Mutations in a minibinder designed against Caballeronia flavodoxin

The starting design was a 67-residue minibinder that laid two helices against its target, a flavodoxin from Caballeronia. All structures and binding outcomes described here are computational predictions, and none comes from an assay.

Target sequence: MSRVLIVYFSRTGATRRVAAALATTLHADVEEIIDRSDRSGTLGILRCVLDSVMRRSASVEPMRHDLSAYQMVVIGSPVWAGRVSAPVRAWLATHRRRLPRVALFCTLAGRSSESALKELCELAAKQPVARCAISQRNAPQGEESRALNLFAQRIERTLAHIEEIEWAA

Starting binder sequence: HLTEAEKQAIREWYIAEGWGLIAEYGDVREQIEEAEEKDPELEAELERVYQRMERKYEEFERWLAAN

Predicted starting complex, target first:
Amino acid sequence: MSRVLIVYFSRTGATRRVAAALATTLHADVEEIIDRSDRSGTLGILRCVLDSVMRRSASVEPMRHDLSAYQMVVIGSPVWAGRVSAPVRAWLATHRRRLPRVALFCTLAGRSSESALKELCELAAKQPVARCAISQRNAPQGEESRALNLFAQRIERTLAHIEEIEWAA
Amino acid sequence: HLTEAEKQAIREWYIAEGWGLIAEYGDVREQIEEAEEKDPELEAELERVYQRMERKYEEFERWLAAN
Repeated sequence: MSRVLIVYFSRTGATRRVAAALATTLHADVEEIIDRSDRSGTLGILRCVLDSVMRRSASVEPMRHDLSAYQMVVIGSPVWAGRVSAPVRAWLATHRRRLPRVALFCTLAGRSSESALKELCELAAKQPVARCAISQRNAPQGEESRALNLFAQRIERTLAHIEEIEWAA
Repeated sequence: HLTEAEKQAIREWYIAEGWGLIAEYGDVREQIEEAEEKDPELEAELERVYQRMERKYEEFERWLAAN
């Protein structure tokens, strides 16, 4: 059974690709957050992005995995205009009290988004063991792959440290 | 009464307007993050762009409901 669950939202696929790469590296289970908000009409994507920028919540499907089964939850969100996506905001509002140790990542098209990583930390109400921002412009096939590898290594080191403590108890 | 082609053009126009406002909002946020001191004019500009986004979005939703 995996010790890590990756929970993410993806609208265009970029976050999904990062989550899949992390799942392979960490041997993690994966859960995609499903947004139930307005899936009809020509503006579905724009509406999602506008809701996220306006800091509105979304309606998301119930979680399928049991958070208590994991030692680490990795949470990933796309970031638009420096804001965490509305589906991830809603998911964290519902589940943050049940989170174990966390690690956080975001995918973005613009420059720095320290404000988005700060927002993720605040929403999770926990200090993450690792944080990572991945630029969508520089797909995770170059320098972004290096950042992602360092992120995964920090998670792995934390899990190994936990196991060492448990052995010594 | 608008044709389907005309409705589609109007929808595409609203979509383009929406993305433009999101980009403008993001640009102002980046300027605020890059500023070494708080700048009240940038904060006011951010609020103005936010209000424009909300108003345009409501306008488009009303148009969709009618068309």

On the binder's first helix, Ile15, Trp19, Ile22 and Tyr25 followed a largely hydrophobic target helix from Thr42 to Val53. Further along, binder Tyr25, Arg29, Glu30 and Glu33 made polar contacts around the target's Ala81, Arg83, Arg111 and Ser115. The second helix contributed Tyr50, Met53, Tyr57, Phe60 and Glu61, which met the target's Leu43, Arg47, Leu50, Val53 and Met54. Each trial was made from the current lead, initially this design, and compared with it.

Trial 1 introduced E54M in the second helix and ranked worse. Binder Glu54 had only grazed the target's Met54. Methionine might seem a better neighbor for that greasy side chain, but the variant could not be placed reliably on the target, and so faint a contact does not explain the loss.

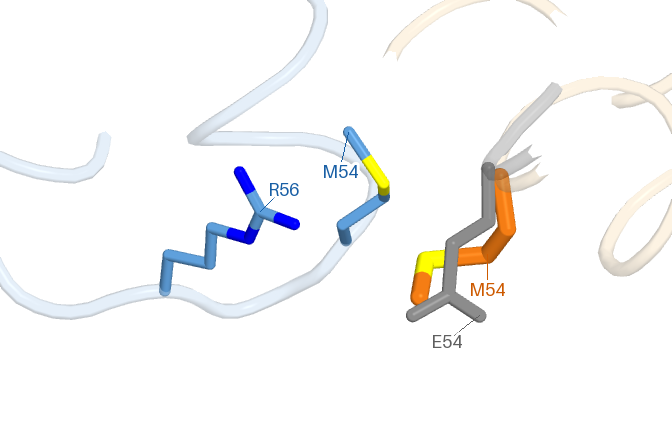
E54M near target Met54 and Arg56, with the old side chain in gray, the new one in orange and target residues in blue. Here and below, any dashes link polar atoms that lie close in one sampled model; some don't hold up in repeat predictions, and the text doesn't count them.

In trial 2, R11Q in the first helix was predicted to be neutral. Arg11 had no consistent contact with the target, and glutamine merely brushed target Leu43, so the positive charge there appeared dispensable. The current lead stayed as it was.

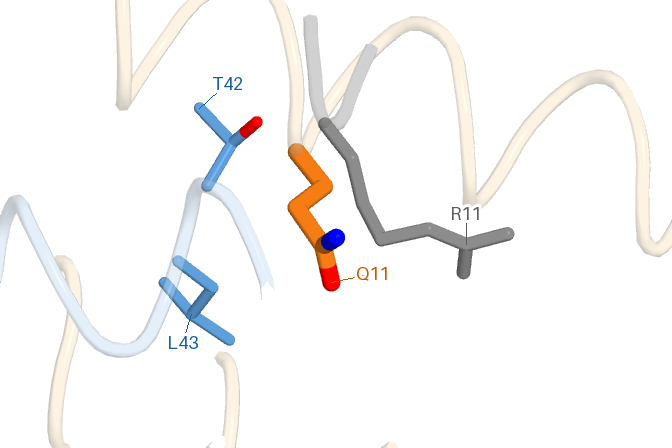
R11Q beside target Thr42 and Leu43.

Trial 3, I22Y in the first helix, was predicted to weaken binding. Ile22 had rested against the target's Val49 and Leu50, whereas the tyrosine variant had no dependable binding mode. A large ring with a polar tip may not fit where the helices approach so closely.

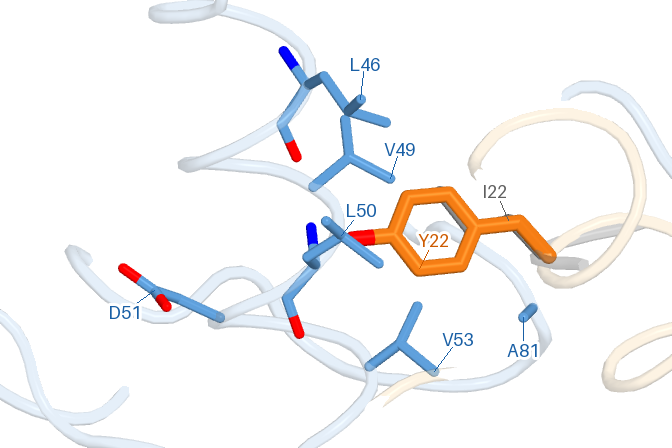
I22Y overlaid on the earlier design's pose, with target Leu46, Val49, Leu50 and Val53 among the residues drawn.

Trial 4 made L64Q, near the end of the second helix, and ranked about level. Leucine and glutamine both just reached target Leu43, suggesting a peripheral position that tolerates a polar group. Binder Arg29 also lost its packing against target Arg83. The mutation was not kept.

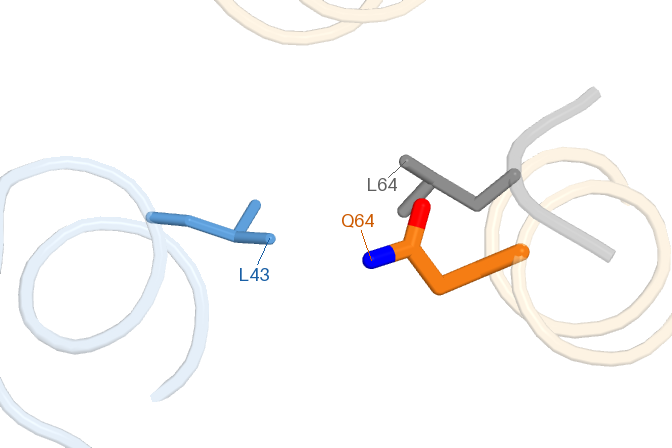
L64Q next to target Leu43.

W19M in the first helix, trial 5, was expected to leave affinity about unchanged. Trp19 had covered the target's Ile45, Leu46 and Val49, of which methionine retained only Val49. Elsewhere, the binder lost contacts with target Leu50 and a salt bridge to Arg47, but gained contacts with Val53 and Met54 and a salt bridge from its Asp27 to target Arg111. These shifts may have offset one another, and Trp19 stayed.

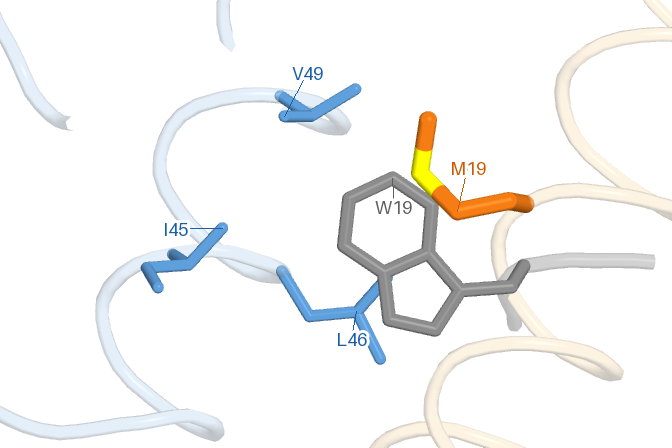
W19M facing target Ile45, Leu46 and Val49.

Trial 6 paired I15P in the first helix with Y50T in the second, and was predicted to be deleterious. Ile15 had touched the target's Thr42 and Leu43, and binder Tyr50 the target's Met54. The variant's placement was uncertain. Proline disrupts helical hydrogen bonding and threonine offers less surface than tyrosine, but the trial could not separate their effects.

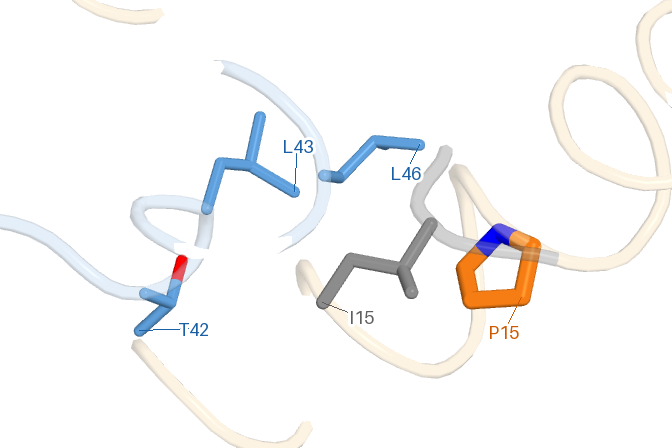
I15P overlaid on the earlier design's pose, near target Thr42, Leu43 and Leu46.

In trial 7, F60Q and E61R together, both in the second helix, were expected to reduce affinity. Phe60 had leaned on target Leu43, and Glu61 had formed a salt bridge with target Arg47. No convincing complex emerged. Either removing the hydrophobic ring or setting a positive charge opposite an arginine could account for this.

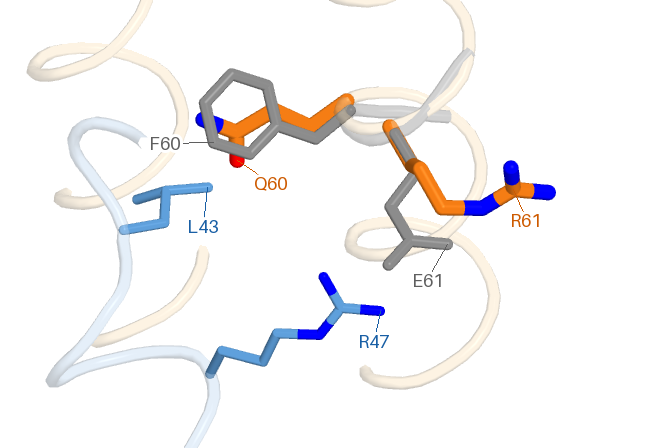
F60Q and E61R overlaid on the earlier design's pose, opposite target Leu43 and Arg47.

Trial 8 tested Y50V in the second helix, which ranked about the same as the current lead. Binder Tyr50 had lain against target Met54, and the ranking suggested that its ring was not essential. That reading is doubtful, because the valine variant could not be positioned with confidence. Tyrosine was retained.

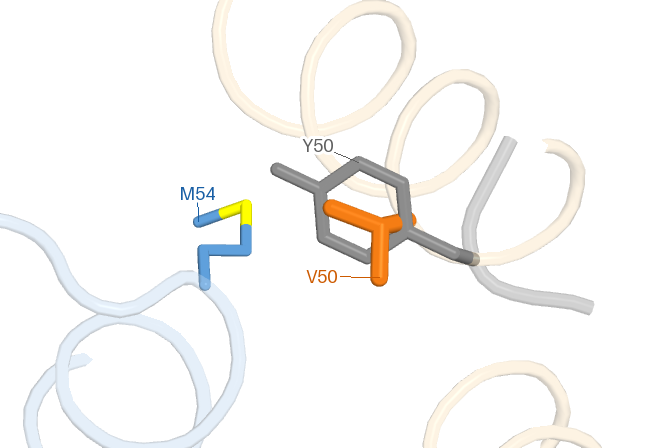
Y50V near target Met54.

Trial 9 combined I15L and E33Q, both in the first helix, and ranked worse. Ile15 had met the target's Thr42 and Leu43, while Glu33 had hydrogen-bonded to target Ser115. The variant lacked a reliable pose. Both mutations are conservative, one moving a branch point and the other removing a charge, and this trial alone could not assign the loss to either.

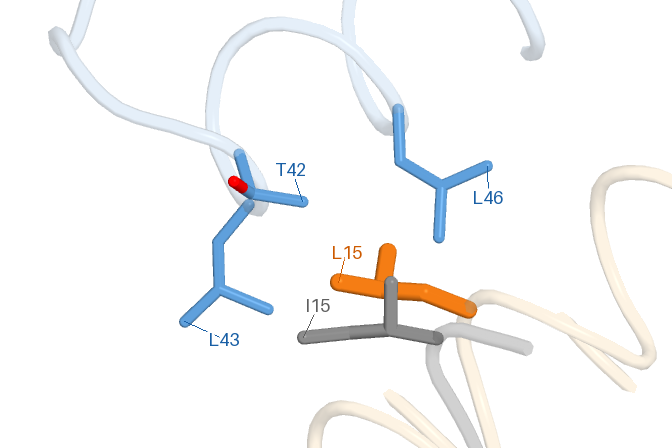
I15L beside target Thr42, Leu43 and Leu46.

For trial 10, I15K in the first helix and Y57Q in the second were jointly predicted to weaken binding. Tyr57 had hydrogen-bonded to target Arg47 and lain against both it and Leu50. Glutamine offers no such flat surface, and lysine put a charge where Ile15 had met target Leu43. Either could have contributed, and the variant's pose was unresolved.

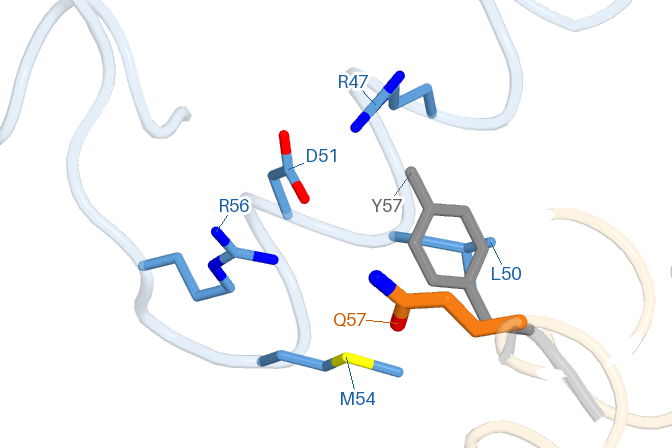
Y57Q overlaid on the earlier design's pose, with target Arg47, Leu50 and Met54 among the residues drawn.

Trial 11, I22A in the first helix, was expected to reduce affinity. Alanine probably offered too little to replace isoleucine against the target's Val49 and Leu50, and no trustworthy complex was obtained. Together with I22Y, this suggested limits on size in both directions.

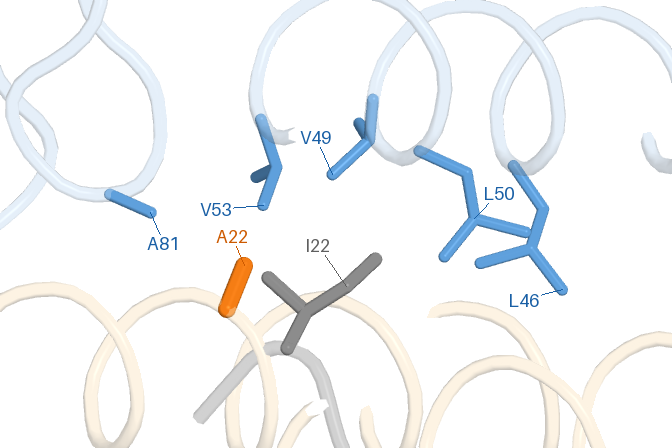
I22A facing target Leu46, Val49, Leu50 and Val53.

In trial 12, W19F in the first helix was predicted to be beneficial. Phenylalanine kept tryptophan's contacts with the target's Ile45 and Leu46 but gave up Val49, and binder Arg29 no longer rested on target Arg83. The contacts alone do not explain the gain, though the smaller ring may have seated more comfortably. This variant became the current lead.

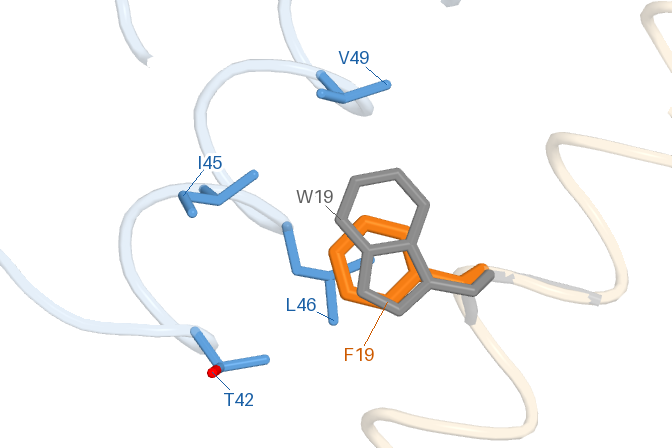
W19F among target Thr42, Ile45, Leu46 and Val49.

Trial 13 made Y50F in the second helix and was predicted to be neutral. Phenylalanine met target Met54 as tyrosine had, so the hydroxyl seemed to add little. Binder Tyr57 also reached target Met54, while binder Tyr25 lost its hydrogen bond to target Arg83. The mutation was not carried forward.

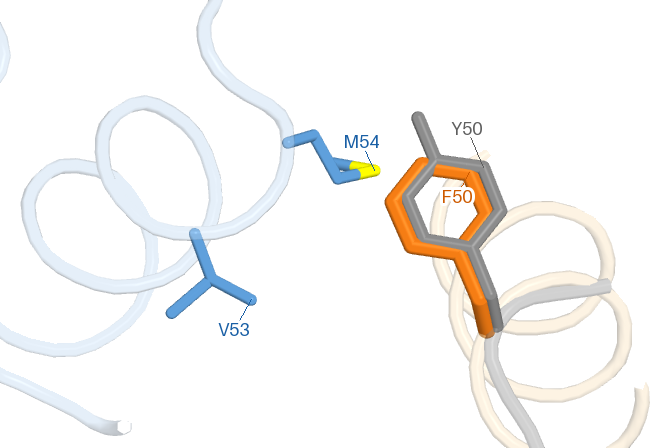
Y50F near target Val53 and Met54.

M53I in the second helix, trial 14, ranked worse. In the current lead, binder Met53 touched target Val53, but isoleucine met target Leu50 instead and the binder shifted. The first helix gained contacts with the target's Val49, Val53 and Met54, yet Ile15 left target Leu43, Phe19 left target Leu46, and Tyr25 lost its hydrogen bond to target Arg83. A shorter, branched side chain may have been unable to match methionine's flexible reach.

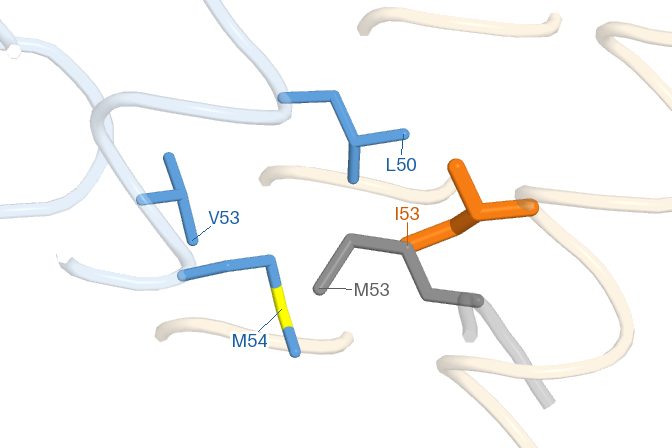
M53I opposite target Leu50, Val53 and Met54.

Trial 15 introduced I15L alone in the first helix and was predicted to weaken binding. Ile15 by then touched the target's Thr42, Leu43 and Leu46, while the leucine variant had no well-defined placement. Since the two residues are isomers, shape probably mattered more than hydrophobicity. I15L might therefore have been enough to explain trial 9, although the background differed.

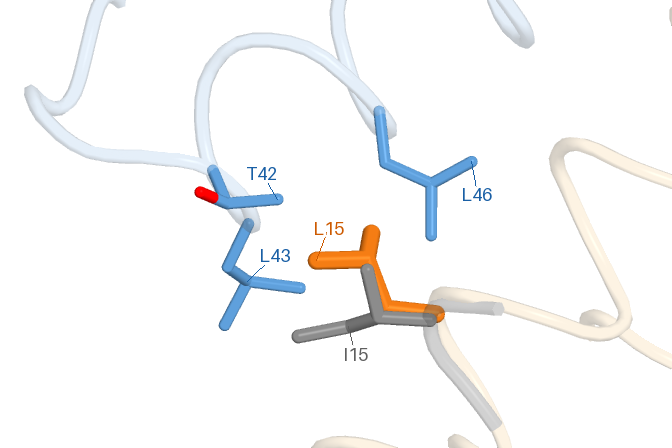
I15L overlaid on the earlier design's pose, against target Thr42, Leu43 and Leu46.

In trial 16, I22V in the first helix was expected to enhance affinity. Valine preserved the contacts with the target's Val49 and Leu50, and binder Tyr57 gained one with target Met54. Being one carbon smaller than isoleucine, valine may have let the helices settle together while still filling space that alanine could not. The mutation joined W19F in the current lead.

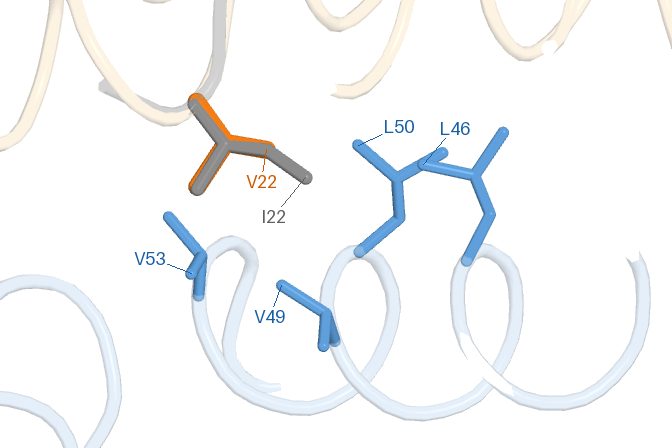
I22V facing target Leu46, Val49, Leu50 and Val53.

Trial 17 combined G18L and D27E, both in the first helix, and ranked far better. Gly18 had scarcely reached target Leu46, whereas leucine nestled against Leu46 and Leu50, and binder Phe60 also gained contact with Leu46. Neither Asp27 nor Glu27 touched the target consistently. Filling a hydrophobic gap is a plausible explanation, but both new residues also favor helices more than those they replaced, and neither was tested alone. Both were carried into the current lead.

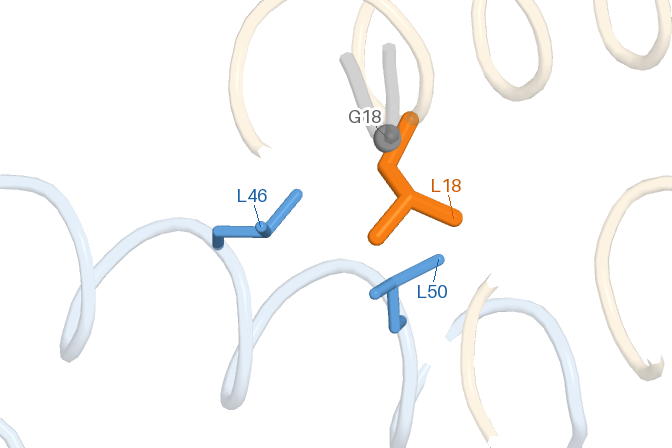
G18L against target Leu46 and Leu50.

Trial 18, F19L in the first helix, was predicted to weaken binding greatly. Leucine kept target Leu46 but lost Ile45. Binder Ile15 also lost target Leu43, and Glu30 its packing against target Arg111, although binder Tyr50 gained a hydrogen bond to the backbone of target Met54. The ring may have steadied this end of the interface. Losing Ile45 is unlikely to be the whole reason, since methionine had lost it without penalty in an earlier background.

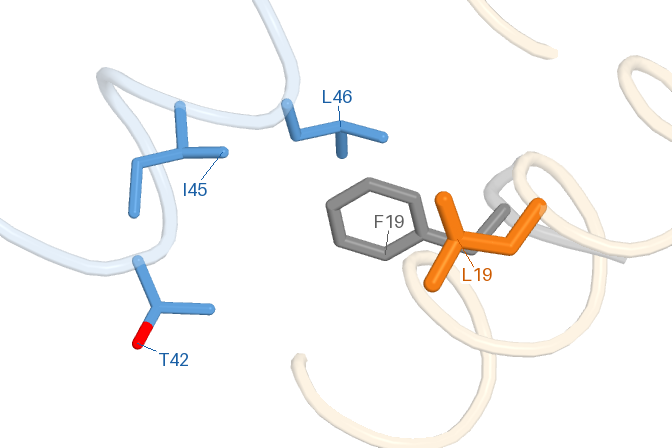
F19L near target Thr42, Ile45 and Leu46.

The best design overall was that of trial 17, carrying G18L, W19F, I22V and D27E. It ranked far better than the start, and its interface was predicted with confidence.

Final binder sequence: HLTEAEKQAIREWYIAELFGLVAEYGEVREQIEEAEEKDPELEAELERVYQRMERKYEEFERWLAAN

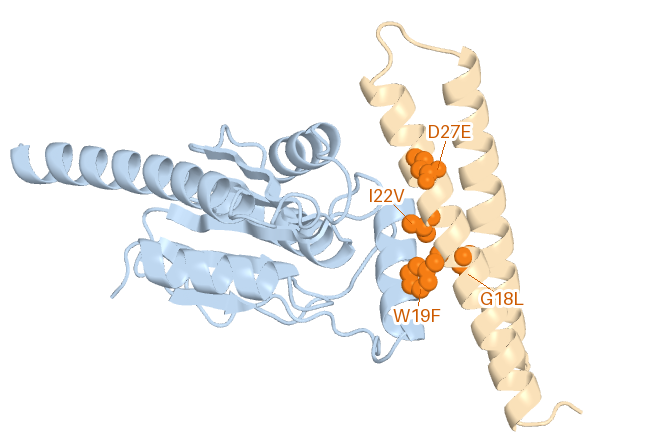
The final complex, with the target in pale blue, the binder in pale orange and the side chains that differ from the start as orange spheres.

For this target, the predictions favor closely fitted hydrophobic side chains along the helix bearing Leu43, Ile45, Leu46, Val49 and Leu50. On the binder's first helix, that means isoleucine at 15, phenylalanine at 19 and a small branched residue at 22, preferably valine. They also favor leucine at 18, covering target Leu46 and Leu50, though it was only tested together with Glu27. On the second helix, they favor a flexible methionine at 53, which finally touched the target's Leu50, Val53 and Met54. Binder Tyr57 and Phe60 supplied aromatic surface against target Arg47, Leu50, Leu43 and Leu46, but were only replaced in double mutants.

Around this core, the final model paired binder Glu61 with target Arg47, and binder Glu30 and Glu34 with target Arg111. Binder Glu33 hydrogen-bonded to target Ser115, and binder Arg29 to the backbone of target Ala81, despite lying near the like-charged Arg83. Acidic partners for Arg47 and Arg111 thus appear suitable, although no trial isolated them. Binder positions 11, 50 and 64 tolerated some change. The predictions argue against leucine at 15 or 19, alanine or tyrosine at 22, isoleucine at 53 and methionine at 54, which suggests that hydrophobicity helps here only when size and shape also fit.